# Side-chain requirements of a minibinder against a MarR family regulator

The starting design was a 66-residue minibinder that laid two helices against a largely helical surface of its target, a MarR family transcriptional regulator from Bifidobacterium. All structures and outcomes described here were computed, not measured, and real binding may differ.

Target sequence: MGFEQEAVSELYASVCGNRSKMQREFTRGAHGEQFVLRELSIKGTQSPSQLAAALQTSSGRISTVLSALEKKGWVTRDIDPEDRRIIRVNLTDSGREQSRRMMDEMRSAICWIFSQMGERRTRAFVELLSEFTTYMSICHPGQPRPTAEQVSEAFAERDRRVAEHMPDGRARGDER

Starting binder sequence: DIEKEKNKAISILKKLEKIEKELKKKEKKDPDDEKVKSALKVVDFQIGLVLIEIYLLNYIAAVIYQ

Modelled complex:
């Protein structure tokens, strides 16, 4: 067995090895509450049916989420003055601040993760991901392998995209 | 947009969870079914990937679109 097949096995194990923990945290993390606060922060006042459709969930589940948010003082519900059958869900100032805090916590988490890996390994991880995805974009099962020229063109295009998006002052290494 | 892509990924996750439950029931009824074993390995990987996608979309939103 060559290192290529071993790497596939390790990739599988890496993706699957923490799946249960990630799934439990996603479920426990009040995804519905976080989603509703973000939706209201970005799009403004909405109805429960609009929120249920956006979250792709039942009216019963969204009602439970909205009740929890209302108890925390993060949203209010009132009747639409132009159509008494429509309930308006409003974000409070406290709910807006909670939404901002949730986003700050998310940013802090990813920054902490990269800080633990260190700058050198974080930059290497991003470069290797970029390289891997570049090869994936031109290597198609059932088709001939790309030529050396096709590989060179794909990486040249990738380098141009990276240079256009990089903050000034960072040298771009050229490796394969 | 990022919120739209997150909702799509969450929808896929829900479908995959349902498929996994059905496959696990089949596995209990016939533990030596190689097709079921293979399908479970694929679904396990797919769930892992979609969860990673959802987390990354959240991070991207928090860093870039702040």
């Amino acid at each position: 067995m060559g290192f290529e097949q071993e790497a596939v096995s390790e990739l599988y194990a890496s993706v699957c090895g923490n799946r249960s923990k990630m799934q439990r945290e996603f479920t426990r993390g009040a995804h519905g509450e976080q989603f509703v606060l973000r939706e209201l922060s970005i799009k403004g006042t909405q109805s429960p049916s609009q929120l249920a459709a956006a979250l792709q969930t039942s009216s019963g589940r969204i009602s439970t989420v909205l009740s929890a948010l209302e108890k925390k003082g993060w949203v209010t519900r009132d009747i639409d003055p132009e159509d008494r059958r429509i309930i308006r869900v409003n974000l409070t100032d406290s709910g807006r601040e909670q939404s901002r805090r949730m986003m700050d916590e998310m940013r802090s988490a990813i920054c902490w993760i990269f800080s633990q890996m260190g700058e050198r390994r974080t930059r290497a991880f991003v470069e290797l991901l970029s390289e891997f995805t570049t090869y994936m974009s031109i290597c198609h099962p059932g088709q001939p392998r790309p030529t050396a020229e096709q590989v060179s063109e794909a990486f040249a295009e990738r380098d141009r995209r990276v240079a256009e998006h990089m903050p000034d002052g960072r040298a771009r290494g050229d490796e394969r | 947009d990022i919120e739209k892509e997150k909702n799509k990924a969450i929808s896929i996750l829900k479908k995959l969870e349902k498929i996994e439950k059905e496959l696990k029931k089949k596995e209990k009824k016939d533990p030596d079914d190689e097709k079921v074993k293979s399908a479970l390995k694929v679904v396990d990987f797919q769930i892992g990937l979609v969860l990673i996608e959802i987390y990354l979309l959240n991070y991207i939103a928090a860093v870039i679109y702040q």

On the binder's first helix, Glu3 and Glu20 formed salt bridges with target Arg38 and Arg19, respectively, while Ile10 and Leu13 rested against target Phe26. The second helix ran from target Tyr12, Val15 and Cys16, past Met22 and Phe26, to Met106 and Ile110, presenting a mostly hydrophobic face.

## 1. Glu3Arg and Gly48Asn

With Glu3Arg and Gly48Asn, predicted binding fell sharply below that of the starting design. The binder could not be placed reliably, so its new contacts were unknown. Arginine at position 3 may have repelled target Arg38, the former salt-bridge partner, and asparagine may have crowded the space beside target Val15 and Arg19. Neither substitution was kept.

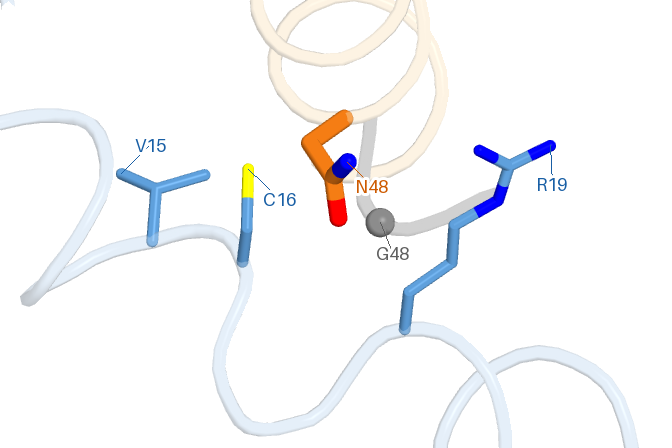
Gly48Asn beside target Val15, Cys16 and Arg19, with the old residue in gray, the new one in orange and the target's residues in blue. Each close-up shows one of several predicted models, with close polar atoms joined by dashes; the text counts only contacts that most of the models share.

## 2. Gly48Ser and Val63Phe

Gly48Ser and Val63Phe were evaluated next, and this variant was predicted to bind much more strongly than the starting design. Both original residues had only grazed the target. Ser48 now fitted against target Val15, Cys16 and Arg19, and Phe63 lay against target Arg107 and Ile110. The larger side chains probably filled loosely occupied space, although their contributions could not be separated. This became the best design so far.

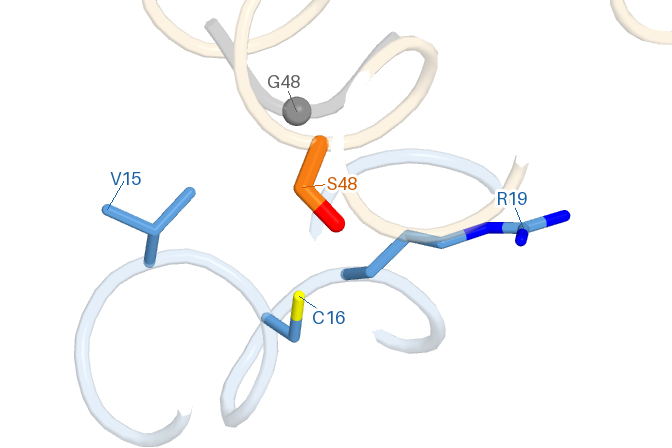
Gly48Ser with target Val15, Cys16 and Arg19.

## 3. Tyr55Leu and Ala62Leu

The model suggested that Tyr55Leu and Ala62Leu severely hindered recognition of the target. No dependable complex emerged. Leucine could not reproduce the hydrogen bond from Tyr55 to the backbone of target Met22. Ala62 had sat close to target Met106 and Arg107, where a bulkier residue may have forced the helices apart. The pair was discarded.

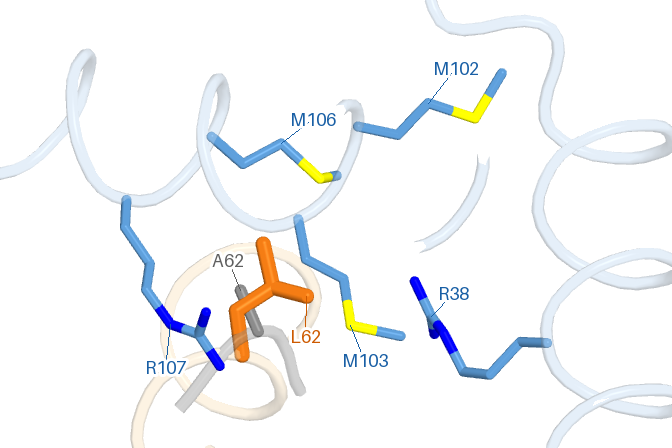
Ala62Leu among target Arg38, Met103, Met106 and Arg107.

## 4. Lys14Met and Tyr59Phe

With Lys14Met and Tyr59Phe, predicted binding went down, and neither was retained. Met14 only brushed the target, where lysine had made no lasting contact. Phe59 preserved the packing against target Met106 and Ile110, but elsewhere binder Ile10 left target Phe26 and binder Tyr65 left target Ile42. The contacts at the substituted positions did not themselves explain the decline.

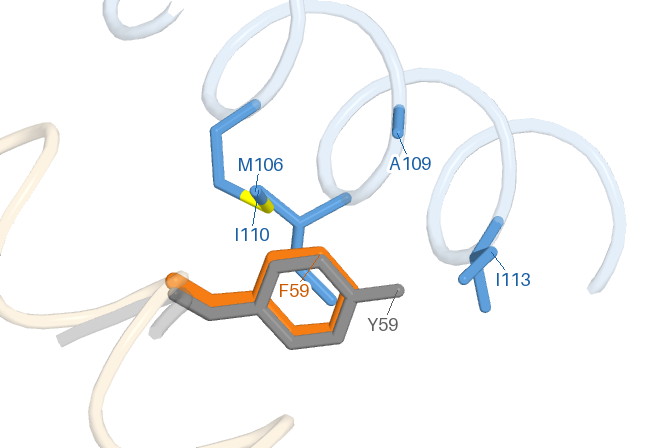
Tyr59Phe with target Met106, Ala109, Ile110 and Ile113.

## 5. Ile2Leu, Asn7Ser and Asp44Ser

When Ile2Leu, Asn7Ser and Asp44Ser were evaluated, the variant was predicted to bind more weakly than the best design so far, which stood. Position 2 remained outside the interface. Ser7 lost the asparagine's hydrogen bond to the backbone of target Ala54 and most of its packing. Ser44 offered a hydrogen bond to target Arg19 in place of a salt bridge and no longer reached target Cys16. Either shortened side chain could have contributed.

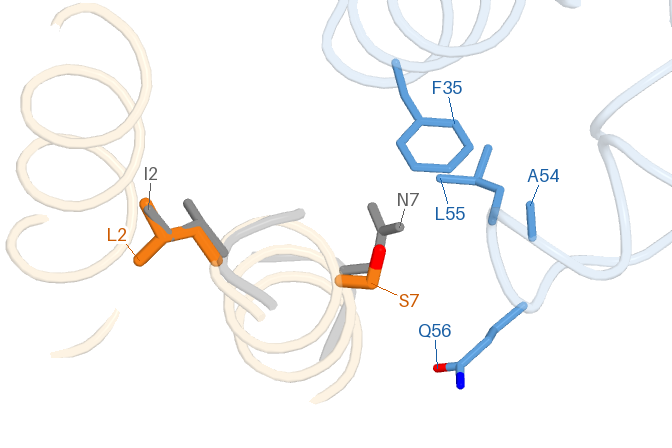
Asn7Ser and Ile2Leu with target Phe35, Ala54, Leu55 and Gln56.

## 6. Lys14Asn and Lys41Phe

Modelling suggested that Lys14Asn and Lys41Phe impaired recognition, and they were dropped. Neither residue at position 14 engaged the target steadily. Phe41 leaned on target Tyr12, but the backbone hydrogen bond from Lys41 to that tyrosine disappeared, as did the contact between binder Asp44 and target Cys16. The aromatic contact may not have compensated for this local disturbance.

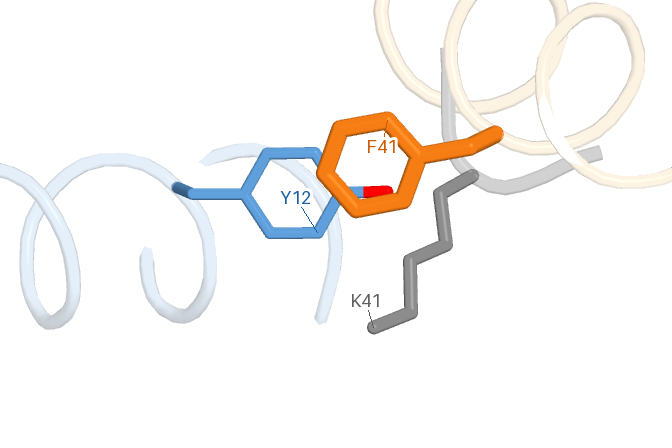
Lys41Phe beside target Tyr12.

## 7. Ile52Phe and Tyr65Val

The effect of Ile52Phe and Tyr65Val was a large fall in predicted binding. Ile52 had nestled against target Val15 and Met22, whereas phenylalanine merely skimmed Met22, suggesting that the rigid ring fitted poorly. Val65 still met the tyrosine's partners, target Arg38 and Ile42, although its smaller surface may also have mattered. The variant was set aside.

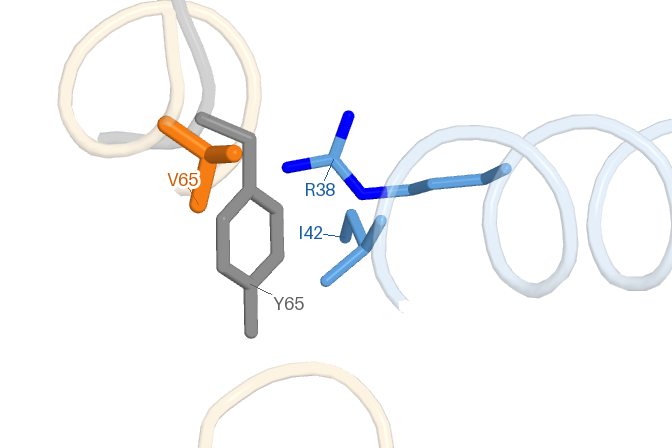
Tyr65Val with target Arg38 and Ile42.

## 8. Ile10Leu, Asn58Glu and Phe63Asn

Evaluation of Ile10Leu, Asn58Glu and Phe63Asn gave a variant expected to bind far more weakly than the best design so far. Leu10 stayed on target Phe26 while exchanging target His31 for Phe35, and Glu58 gained a salt bridge to target Arg38. Asn63, however, lost contact with target Ile110. Removing an aromatic ring from this hydrophobic patch was a plausible cause, though it was not tested alone. None was carried forward.

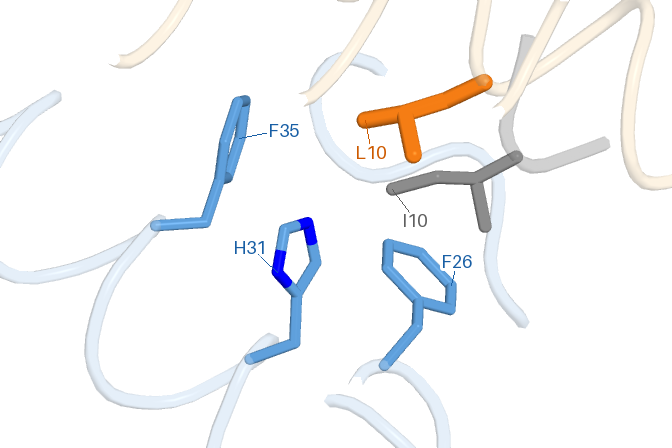
Ile10Leu with target Phe26, His31 and Phe35.

## 9. Asn7Ser and Tyr59His

The model indicated that Asn7Ser and Tyr59His hindered recognition, and both were rejected. Ser7 again made only glancing contacts. His59 remained against target Met106 and Ile110, but its smaller, more polar ring probably suited these nonpolar partners less well. Nearby, binder Tyr55 lost its hydrogen bond to the backbone of target Met22.

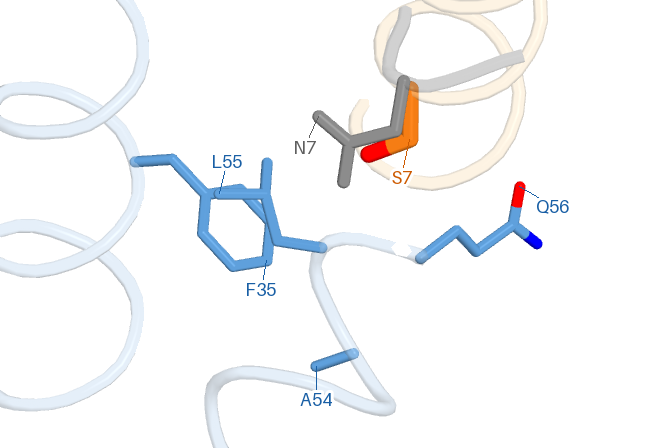
Asn7Ser with target Phe35, Ala54, Leu55 and Gln56.

## 10. Glu3Gln, Lys6Ile and Asp44Asn

With Glu3Gln, Lys6Ile and Asp44Asn, predicted binding went up. Gln3 replaced the salt bridge to target Arg38 with a hydrogen bond and settled against target Phe35 and Leu55. Ile6 also reached Phe35, which the lysine had not. Asn44 traded its predecessor's salt bridge for hydrogen bonds to target Tyr12 and Arg19. Added packing and neutral hydrogen bonding apparently outweighed the lost charge pairs, and all three substitutions entered the best design so far.

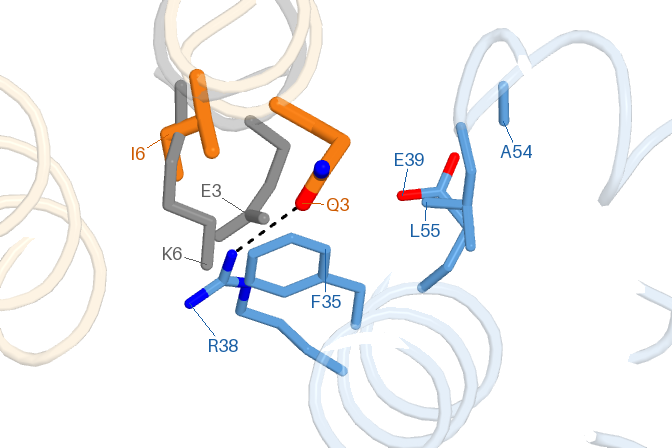
Glu3Gln and Lys6Ile with target Phe35, Arg38, Glu39 and Leu55.

## 11. Gln3Glu and Ser48Gly

The reversions Gln3Glu and Ser48Gly were evaluated together, and the variant was predicted to bind more weakly than the best design so far. Glu3 recovered its salt bridge to target Arg38 but lay near the like charge of target Glu39. Gly48 gave up the serine's close fit against target Val15, Cys16 and Arg19. Repulsion, looser packing or both could have been responsible, and Gln3 and Ser48 were retained.

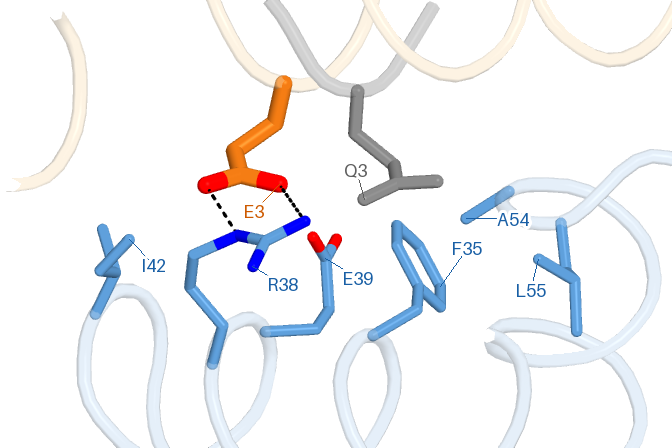
Gln3Glu with target Phe35, Arg38, Glu39 and Leu55.

## 12. Asn7Ser and Ser11Lys

The model suggested that Asn7Ser and Ser11Lys had little effect on recognition. This time Ser7 stayed engaged, bonding to the backbone of target Leu55 instead of Ala54. Lys11 reached target Gln56 from a previously unengaged position. These rearrangements seemed roughly equivalent to the old contacts, and the pair was not adopted.

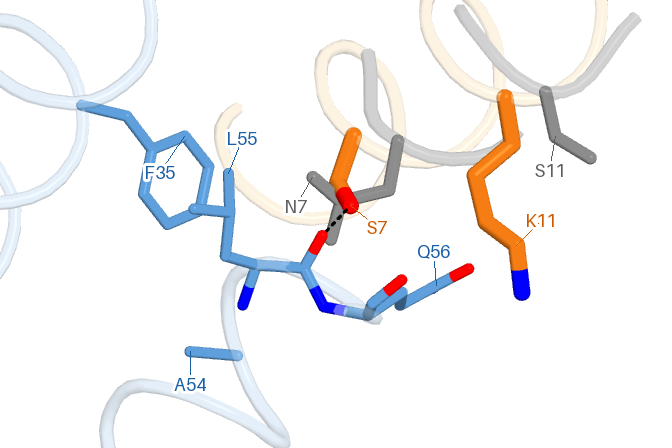
Asn7Ser and Ser11Lys with target Phe35, Ala54, Leu55 and Gln56.

## 13. Asn7Ser, Ala9Asn and Lys41Met

With Asn7Ser, Ala9Asn and Lys41Met, predicted binding stayed about level, and the best design so far was unchanged. Ser7 bonded to target Gln56 and the Ala54 backbone, while position 9 remained clear of the target. Met41 preserved both the packing and the backbone hydrogen bond with target Tyr12, suggesting that the lysine's charge was dispensable.

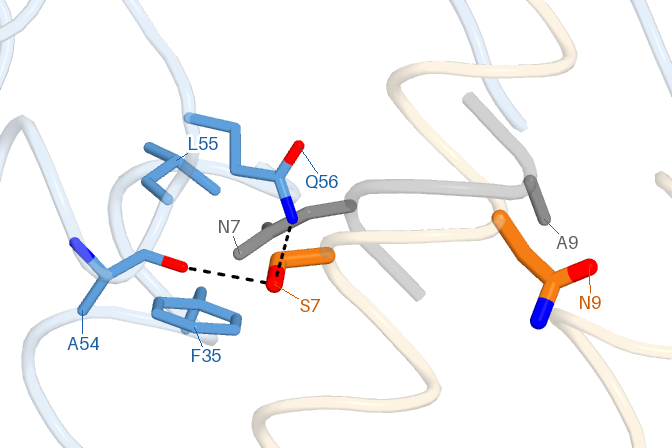
Asn7Ser and Ala9Asn with target Phe35, Ala54, Leu55 and Gln56.

## 14. Lys4Asp, Asn7Ser and Leu57Ser

Lys4Asp, Asn7Ser and Leu57Ser were then evaluated, giving a computed binding strength similar to that of the best design so far. Asp4 formed a new salt bridge with target Lys43, Ser7 again bonded to target Ala54 and Gln56, and position 57 stayed out of contact. Any benefit may have been offset elsewhere, as binder Asn58 withdrew from target Met106. The substitutions were not kept.

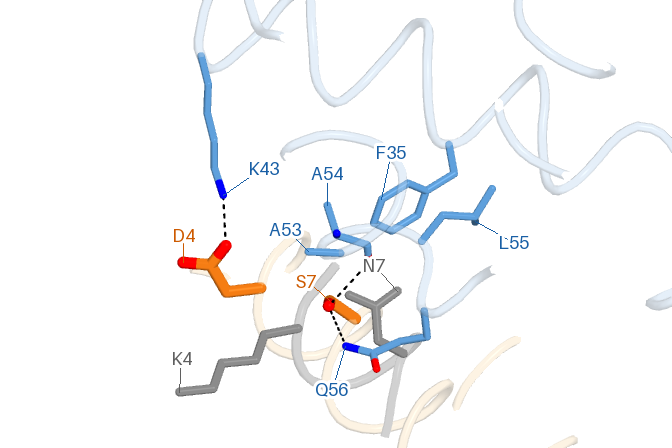
Asn7Ser and Lys4Asp with target Phe35, Lys43, Ala54 and Gln56.

## 15. Leu51Asp, Ile52Ala and Ala62Gln

According to the model, Leu51Asp, Ile52Ala and Ala62Gln greatly impaired recognition. Leu51 had covered target Gln23 and Phe26, Ile52 had met target Met22, and Ala62 had adjoined target Met103. The variant had no well-defined bound position and was discarded. Burying a charge, removing hydrophobic bulk and crowding position 62 were all possible causes.

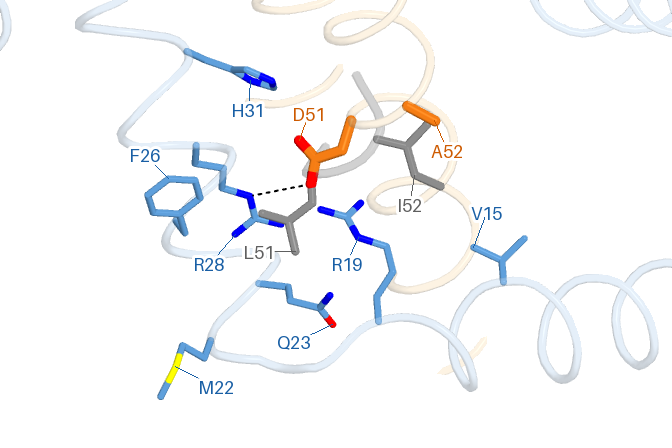
Leu51Asp and Ile52Ala with target Val15, Arg19, Met22, Gln23 and Phe26.

## 16. Ile10Val and Tyr55Ile

After Ile10Val and Tyr55Ile, predicted binding hardly moved, and neither was adopted. Val10 kept target Phe26 but lost Phe35. Ile55 still lay against target Met22 without the tyrosine's hydrogen bond. That bond therefore appeared dispensable, which pointed toward Ala62Leu as the difficulty in variant 3, although leucine and isoleucine need not fit position 55 alike.

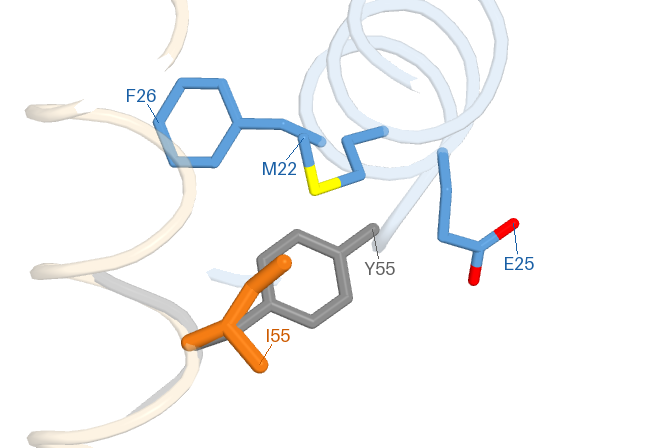
Tyr55Ile with target Met22, Glu25 and Phe26.

## 17. Leu51Gln and Tyr55Asp

On evaluation, the variant carrying Leu51Gln and Tyr55Asp was predicted to bind more weakly than the best design so far. Gln51 lost the leucine's packing against target Gln23 and Phe26, and Asp55 left target Met22 to bond with target Thr27. Binder Ile10 and Leu13 also came away from target Phe26. Polar residues in this hydrophobic centre seemed to displace both helices, and they were not retained.

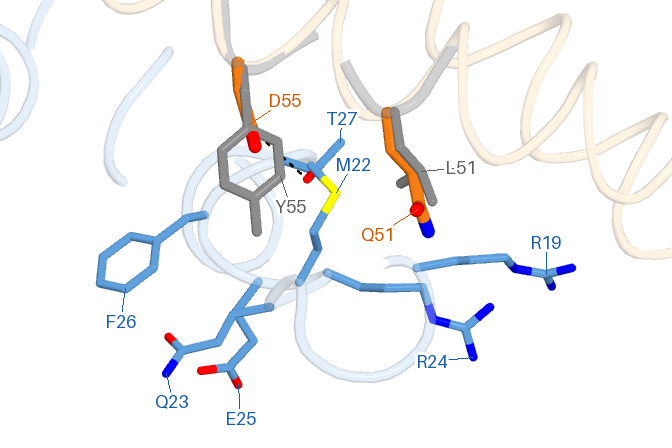
Leu51Gln and Tyr55Asp with target Met22, Gln23, Phe26 and Thr27.

## The final design and the target's preferences

The best design overall was variant 10, which carried Glu3Gln, Lys6Ile, Asp44Asn, Gly48Ser and Val63Phe. Its interface was modelled with confidence, and it was predicted to bind much more strongly than the starting design.

Final binder sequence: DIQKEINKAISILKKLEKIEKELKKKEKKDPDDEKVKSALKVVNFQISLVLIEIYLLNYIAAFIYQ

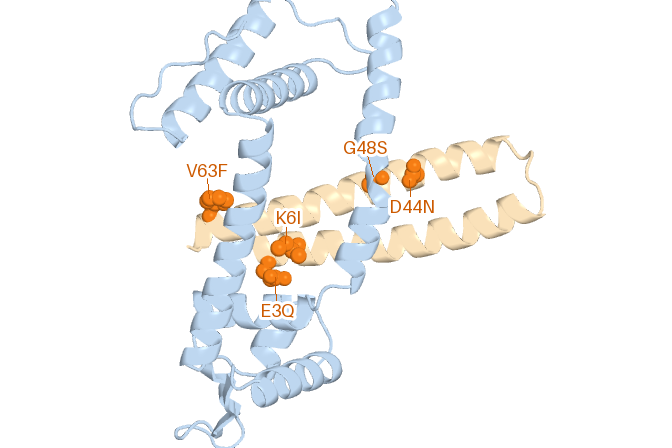
The final complex, with the target in pale blue, the binder in pale orange and the side chains that differ from the start as orange spheres.

Because substitutions always came in groups, the preferences of individual positions remained inferences. The predictions favored a hydrophobic centre, with binder positions 10, 13, 51, 52 and 55 covering target Met22 and Phe26. On the second helix, they favored a small serine at 48 against target Val15, Cys16 and Arg19, a hydrogen-bonding asparagine at 44, and tyrosine at 59 with phenylalanine at 63 over target Ile110. On the first helix, they favored neutral glutamine at 3, near the opposite charges of target Arg38 and Glu39, and nonpolar isoleucine at 6 against target Phe35.

In the final background, the binder tolerated serine at 7, valine at 10, methionine at 41 and isoleucine at 55. Additional salt bridges brought no evident advantage. The predictions disfavored variants with polar or acidic replacements at 51 and 55, phenylalanine or alanine at 52, asparagine at 48 or 63, or a larger side chain in place of alanine at 62.